# Fitting an antibody to a helical surface

How can a binder cover a patch of methionine, leucine and phenylalanine while also satisfying the polar and charged groups around it? That is the problem posed by a largely helical site on a glycosyl transferase family 3 N-terminal domain-containing protein from Cyanophyceae. The binder is an antibody Fv, numbered sequentially along its heavy and light chains. All structures and binding effects here are computed, not measured.

Target: MQAQAALPQLSVEQIVERIFTSRKISRADQQWLMSAMLSKDSLSPEDQTLISRLFHSLQKGTIRAVD

Starting design: VH: EVQLVQSGAEVKKPGESLKISCKGSGYSLYYEIIAWVRQMPGKGLEWMGMILVWFILARYSPSFQGQVTISADKSITTAYLQWSSLKASDTAMYYCARIPFGNSFLVSYWGQGTLVTVSS VL: DIVMTQTPLSSPVTLGQPASISCRSSQSLESLSRIGGLSWLQQRPGQPPRLLIYKADNRYSGVPDRFSGSGAGTDFTLKISRVEAEDVGVYYCMQNFVNDLTFGGGTKVEIK

Modelled complex:
């Protein structure tokens, strides 16, 4: 586990759940998500499903991008 | 079936602007990450940058930061590579490639290439 | 930044003979990822690149079994067990990690 100086490491599940709960995806969440999608380790099928559902919710407009 | 179709060859003069495109077809690829790769005549492949199309979120190779603009239009699943002022040294073949979500190592879909020729 | 160094630059080979192409990374790919991220691409004359091998030793769908990859850490090899005429082209190693997509300089395989 890599230690971060200021912020805890969050799983794909934790980030996606927070986004669904708040119905908002911040610029920081967008950056983190892109890094997760480019991960050196392949995403698990479960994480792939979560991210796919996130994008479908964005398409439907039930989640909106914010700063 | 996923395909990447690039815009046609361009012949330009130094100082002109240019925007070339890479369109994904098949399913709507909301989370598509598209990479741009340059190949100068007789030379190897060079990564220029990539973009997460949905958020128009671009990342650049240090060698290309500030040299080009990578953008996208998610409504038509299209990525763009753009120059504000072309130079003769921009003469090259430009490829786009798909970096698949979930299996980022499987860079198996490549566009056919766009030849850009910049000459006086 | 990762530098990928390929050898040889040119590999002239007699039809039916083996070819071996090496790629060395400036840093261990295993220290950057638990799964090696090295890929091998083929570019035939006048064509876009084509994926041959991913994760160091996995053949992509449709790639003939005469192509094999091996290696770990900093040293990787692409082997062609018996070179055929359609194998003429330039071969690139590539690593694709977060915020970094790097190619080797290429190895031209040609028939002598």
């Amino acid at each position: 586990m890599q230690a971060q100086a200021a912020l805890p490491q969050l799983s794909v599940e934790q980030i996606v759940e927070r986004i669904f709960t708040s119905r908002k995806i911040s610029r920081a969440d967008q950056q983190w998500l892109m890094s997760a999608m480019l991960s050196k380790d392949s995403l698990s099928p479960e994480d792939q499903t979560l991210i796919s559902r996130l994008f479908h919710s964005l398409q439907k407009g039930t989640i909106r991008a914010v700063d | 079936e996923v395909q990447l179709v690039q815009s046609g060859a361009e012949v330009k003069k130094p100082g002109e602007s240019l925007k070339i495109s890479c369109k994904g077809s098949g399913y709507s690829l909301y989370y598509e990450i598209i990479a741009w790769v340059r190949q100068m005549p007789g030379k190897g492949l060079e990564w220029m940058g990539m973009i997460l199309v949905w958020f128009i979120l671009a990342r650049y190779s240090p060698s290309f930061q500030g040299q080009v603009t990578i953008s996208a239009d998610k409504s038509i699943t299209t990525a763009y590579l753009q120059w504000s002022s072309l130079k003769a040294s921009d003469t090259a073949m430009y490829y786009c490639a798909r970096i698949p979500f979930g299996n980022s190592f499987l860079v198996s879909y490549w566009g056919q290439g766009t030849l850009v020729t910049v000459s006086s | 930044d990762i530098v990928m160094t390929q050898t040889p630059l040119s590999s002239p080979v007699t039809l039916g003979q083996p070819a071996s192409i090496s790629c060395r990374s400036s840093q261990s790919l295993e220290s950057l990822s638990r799964i090696g991220g090295l890929s091998w691409l083929q570019q035939r004359p006048g064509q876009p690149p084509r994926l041959l091998i991913y994760k160091a030793d996995n053949r992509y769908s449709g790639v003939p079994d005469r192509f094999s990859g091996s290696g770990a850490g900093t040293d990787f090899t692409l082997k062609i067990s018996r070179v055929e005429a359609e194998d003429v082209g330039v071969y690139y190693c590539m690593q694709n990690f977060v915020n970094d997509l790097t190619f080797g300089g290429g190895t031209k395989v040609e028939i002598k």

## Design 1

Problem: If we swap in heavy Leu57Asn and Arg59Trp, does the binder hold the target any differently?

Solution: Yes, its predicted hold is far weaker. In the starting CDR-H2 loop, Leu57 rests against target Gln30, Gln31 and Met34, while Arg59 hydrogen-bonds to target Gln31 and Ser35. The variant cannot be placed reliably. Asparagine offers less nonpolar surface, and tryptophan probably cannot reproduce arginine's bonds.

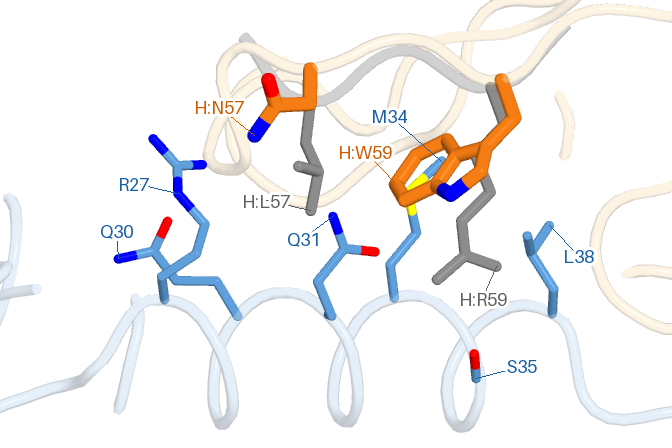
Heavy Arg59Trp and Leu57Asn overlaid on the earlier pose near target Gln31, Met34 and Ser35, with old side chains gray, new ones orange and target residues blue. These views use one predicted model apiece and draw its polar contacts as dashes; only those that persist from model to model count as bonds in the text.

## Design 2

Problem: Would you expect heavy Leu57Gln and Arg59Ile, with light Lys55Leu, to improve, impair or maintain binding?

Solution: They likely impair it severely, leaving no dependable model of the complex. Isoleucine's side chain cannot donate the hydrogen bonds of heavy Arg59, and glutamine makes heavy position 57 polar. Light Lys55 in CDR-L2 only grazes target Ser42, so the heavy mutations are the stronger suspects.

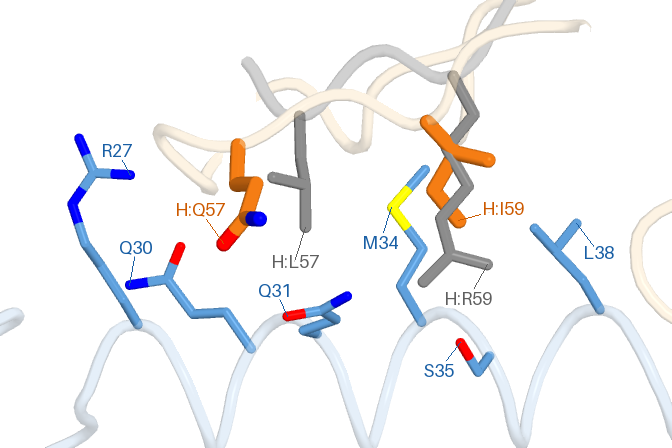
Heavy Arg59Ile and Leu57Gln beside target Gln30, Gln31, Met34 and Ser35.

## Design 3

Problem: How do heavy Tyr31Arg, Leu52Tyr and Gly102Ala alter recognition of the target?

Solution: Predicted recognition worsens sharply. Originally, Tyr31 in CDR-H1 meets target Phe55, Leu52 in CDR-H2 covers target Met34 and Met37, and Gly102 in CDR-H3 skims target Ser42, Leu43 and Gln48. Added charge or bulk may disrupt this fit, though the new arrangement is too uncertain to tell.

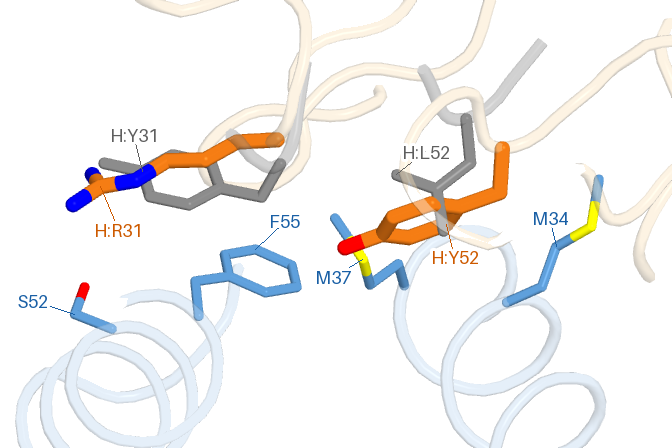
Heavy Leu52Tyr and Tyr31Arg near target Met34, Met37 and Phe55.

## Design 4

Problem: Does swapping in light Leu32Asp and Phe97Trp change the binder's hold?

Solution: Not really; predicted binding is about the same, so the starting design stays. In CDR-L3, tryptophan lies against target Lys40 as phenylalanine does, suggesting that either ring suits lysine's long side chain. In CDR-L1, Asp32 gives up only a faint contact with that lysine.

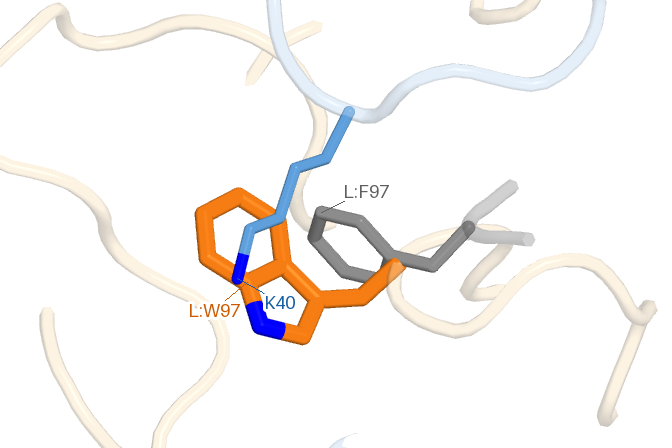
Light Phe97Trp beside target Lys40.

## Design 5

Problem: Can you estimate whether heavy Arg59Gln and Gly102Ile improve, impair or maintain binding?

Solution: They are predicted to impair it greatly, and no clear binding mode emerges. Glutamine can hydrogen-bond but may lack arginine's reach toward target Gln31 and Ser35. Isoleucine could also crowd or stiffen CDR-H3, where glycine takes up little room.

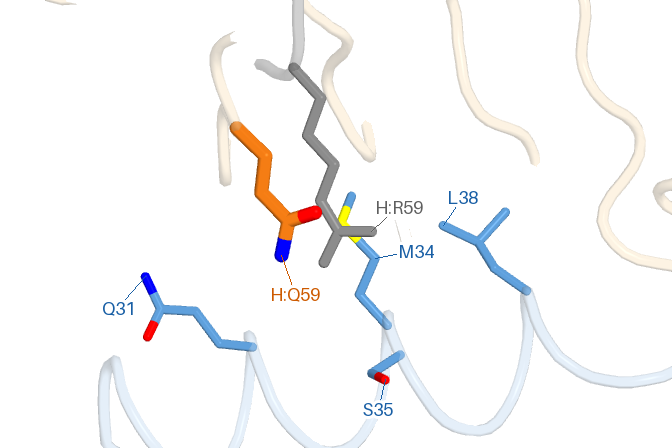
Heavy Arg59Gln near target Gln31, Met34 and Ser35.

## Design 6

Problem: How is recognition affected by heavy Tyr30Phe and Phe55Met, with light Phe97Ile?

Solution: Computed recognition is far worse, with no trustworthy pose. Heavy Tyr30 in CDR-H1 normally hydrogen-bonds to target Gln59, and phenylalanine lacks its hydroxyl. Heavy Phe55 in CDR-H2 nestles against target Ile25, Gln30 and Leu58, where flexible methionine may fit less well. The ring beside target Lys40 also goes, so no single loss can be blamed.

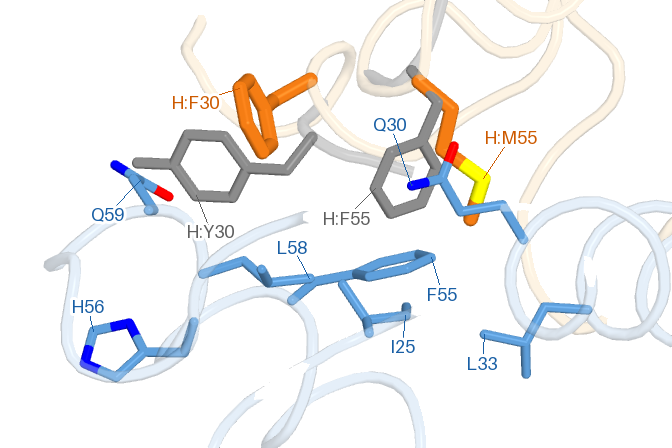
Heavy Phe55Met and Tyr30Phe near target Ile25, Gln30, Leu58 and Gln59.

## Design 7

Problem: With heavy Trp54Tyr and Phe55Tyr swapped in, does the binder hold on differently?

Solution: Yes, it is predicted to lose much of its hold, and its position becomes uncertain. Heavy Trp54 originally covers target Phe55, Leu58 and Gln59. A smaller ring might cover them less well, while the new hydroxyl at heavy position 55 might be costly to bury near target Ile25 and Leu58.

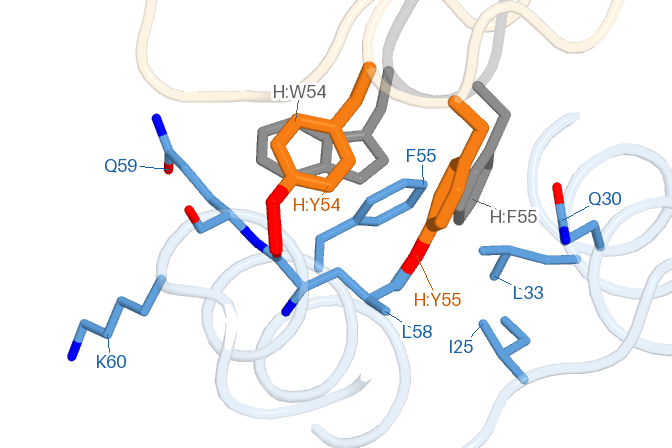
Heavy Phe55Tyr and Trp54Tyr near target Ile25, Phe55, Leu58 and Gln59.

## Design 8

Problem: Should heavy Leu57Gly and light Leu32Tyr improve, impair or maintain binding?

Solution: They impair predicted binding. Without a side chain, heavy Gly57 only brushes the helix that leucine covers, and light Tyr32 scarcely reaches target Asp41. Neighbouring contacts rearrange: the heavy Ile56 backbone gains a hydrogen bond to target Gln30, but heavy Tyr30 loses its bond to target Gln59, and heavy Leu52 trades target Met34 for Phe55. Lost leucine packing is a plausible cause.

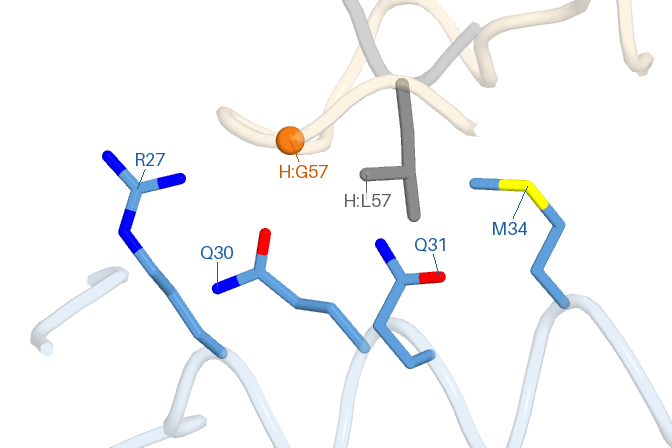
Heavy Leu57Gly near target Arg27, Gln30, Gln31 and Met34.

## Design 9

Problem: How do heavy Trp54Phe and light Leu32Ser alter recognition?

Solution: Predicted recognition is essentially unchanged, and the start remains the best design so far. Heavy Phe54 keeps target Phe55 and Leu58 covered while letting go of Gln59, so a smaller ring seems sufficient. Light Ser32 makes no lasting contact, but leucine offers little there either.

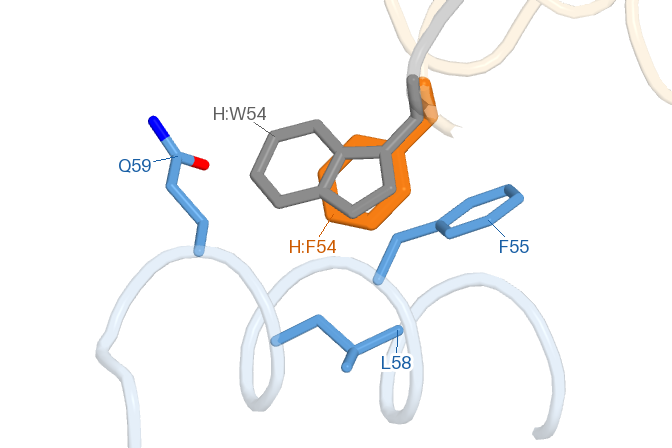
Heavy Trp54Phe beside target Phe55, Leu58 and Gln59.

## Design 10

Problem: If we swap in heavy Tyr31Phe, Asn103Ser and Phe105Pro, does the hold change?

Solution: Yes, the binder is predicted to hold on better, and all three mutations carry forward. Heavy Phe31 reaches target Met37 and Leu58 as well as Phe55, nonpolar company that may suit a ring without a hydroxyl. In CDR-H3, Ser103 grazes target Lys40 instead of Ser42, and Pro105 drops phenylalanine's faint contacts.

The pose also shifts. Target Lys40 now hydrogen-bonds with the backbones of heavy Pro100 and Gly102 and lies against heavy Phe101, leaving light Phe97. Heavy Trp54 parts from target Phe55, and heavy Ser104 from target Ser39. Proline may help shape the loop, but the credit belongs to the set.

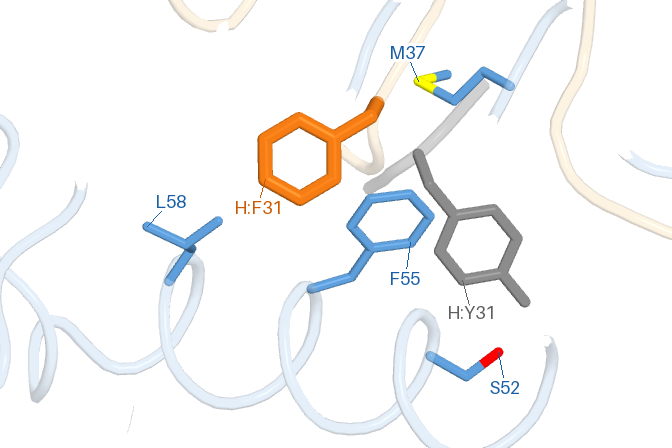
Heavy Tyr31Phe near target Met37, Phe55 and Leu58.

## Design 11

Problem: Would heavy Ile33Trp and Phe55Val improve, impair or maintain binding relative to design 10?

Solution: They are expected to impair it badly, and the complex cannot be modelled reliably. Ile33 in CDR-H1 sits against target Met34 and Met37, where tryptophan may be too large. Valine is probably too short to span target Ile25, Gln30, Leu58 and Ala65 as heavy Phe55 does.

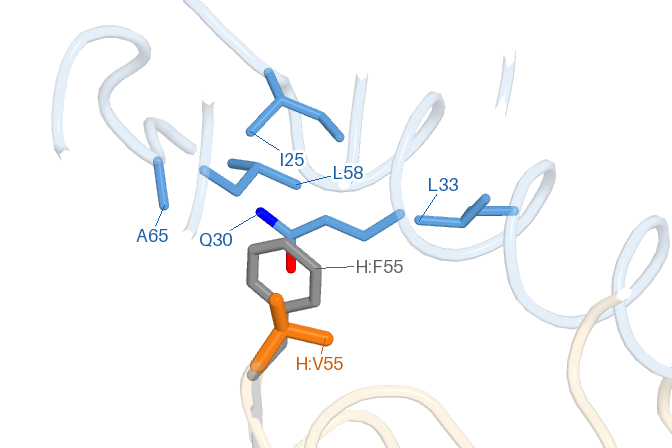
Heavy Phe55Val overlaid on the earlier pose near target Ile25, Gln30, Leu58 and Ala65.

## Design 12

Problem: What do heavy Ile99Asp and light Asn99His do to recognition?

Solution: Predicted recognition falls steeply, with no convincing pose. Heavy Ile99 in CDR-H3 presses on target Leu38, so aspartate would probably bury a charge against hydrocarbon. Histidine might also disturb the hydrogen bond from light Asn99, in CDR-L3, to target Ser35.

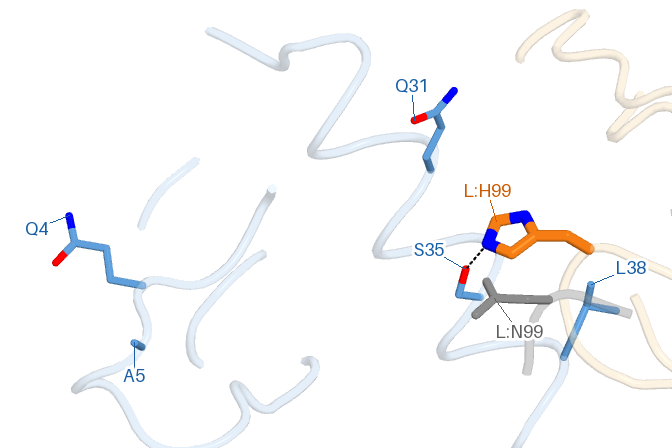
Light Asn99His near target Gln31, Ser35 and Leu38.

## Design 13

Problem: Does the binder grip differently with heavy Phe101Ile, Leu106Tyr and Ser108Asp, all in CDR-H3?

Solution: Yes, its predicted grip is far weaker and its placement unclear. Heavy Phe101 spans target Met37, Lys40, Leu43, Gln48, Ile51 and Phe55, a surface isoleucine is unlikely to fill. Heavy Leu106 touches the target only lightly and Ser108 has no stable contact, though extra bulk or charge there could contribute.

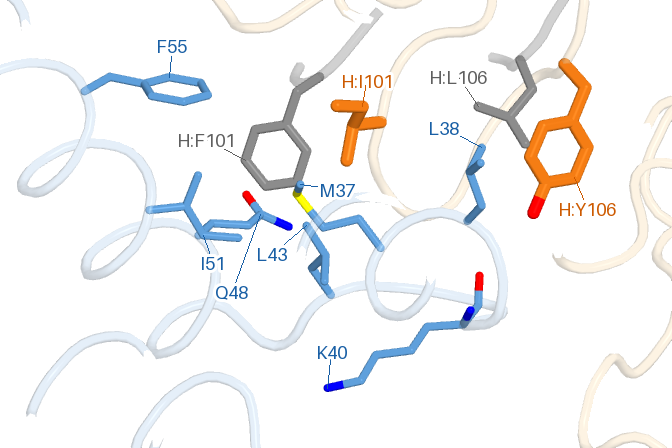
Heavy Phe101Ile and Leu106Tyr near target Met37, Leu38, Lys40, Leu43 and Ile51.

## Design 14

Problem: Can you estimate whether heavy Trp54Tyr and light Asn99Glu improve, impair or maintain binding?

Solution: They are predicted to maintain it, so design 10 stays. Heavy Tyr54 exchanges packing against target Leu58 and Gln59 for a hydrogen bond to the Leu58 backbone. Light Glu99 preserves the bond to target Ser35 and also leans on target Leu38. This tolerance points toward heavy Phe55Tyr as the trouble in design 7, although the surrounding sequences differ.

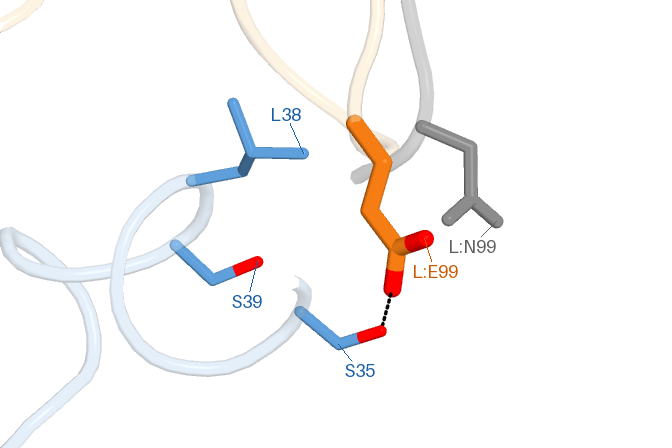
Light Asn99Glu near target Ser35, Leu38 and Ser39, with the old binder overlaid on the new pose.

## Design 15

Problem: How do heavy Ile56Asn and light Leu32Ser alter recognition?

Solution: Predicted recognition improves, and both mutations are kept. Neither position, in CDR-H2 and CDR-L1 respectively, steadily touches the target before or after. Heavy Phe31 gains contact with target Gln59, but it also does so in design 14 without an overall benefit. The contacts therefore do not explain the gain.

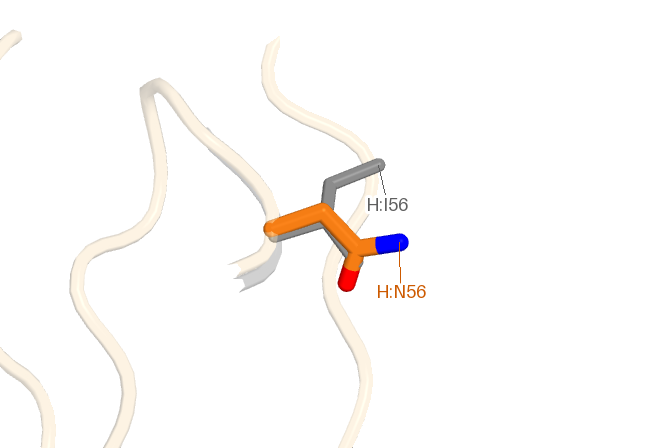
Heavy Ile56Asn, with no target residue close enough to draw.

## What this target wants

Design 15 is the best overall, with far better predicted binding than the start. It carries heavy Tyr31Phe, Ile56Asn, Asn103Ser and Phe105Pro, plus light Leu32Ser.

Final design: VH: EVQLVQSGAEVKKPGESLKISCKGSGYSLYFEIIAWVRQMPGKGLEWMGMILVWFNLARYSPSFQGQVTISADKSITTAYLQWSSLKASDTAMYYCARIPFGSSPLVSYWGQGTLVTVSS VL: DIVMTQTPLSSPVTLGQPASISCRSSQSLESSSRIGGLSWLQQRPGQPPRLLIYKADNRYSGVPDRFSGSGAGTDFTLKISRVEAEDVGVYYCMQNFVNDLTFGGGTKVEIK

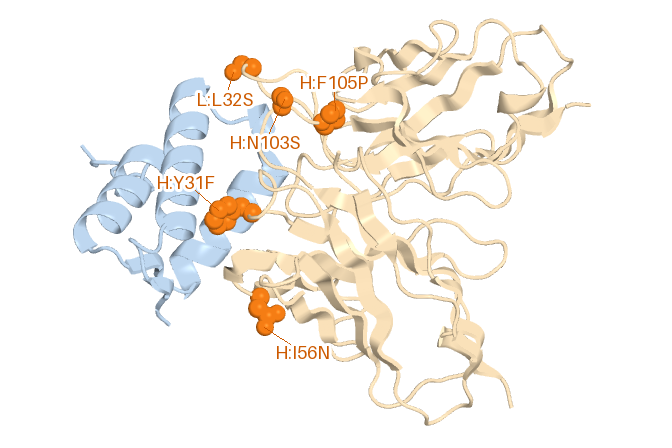
The whole final complex, with the target pale blue, the binder pale orange and side chains that differ from the start as orange spheres.

The predictions favor a nonpolar core supplied by the heavy chain. Phenylalanines at heavy positions 31, 55 and 101 cover the surface around target Ile25, Ile51, Phe55 and Leu58. Medium-sized heavy Ile33, Met50, Leu52, Leu57 and Ile99 fit against target Met34, Met37 and Leu38. Heavy position 54 appears to accept tryptophan, phenylalanine or tyrosine.

Around that core, they favor a long hydrogen-bond donor, heavy Arg59, for target Gln31 and Ser35, and a CDR-H3 whose backbone meets target Lys40 through heavy Pro100, Gly102 and Ser104. The light chain plays a smaller part, around target Leu38, Asp41 and Ser42.

Because the mutations come in groups, the cautions are inferences. The predictions argue against replacing heavy Phe55 or Arg59, shrinking heavy Leu57 or Phe101, enlarging heavy Ile33, Leu52 or Gly102, and bringing charge into the nonpolar core.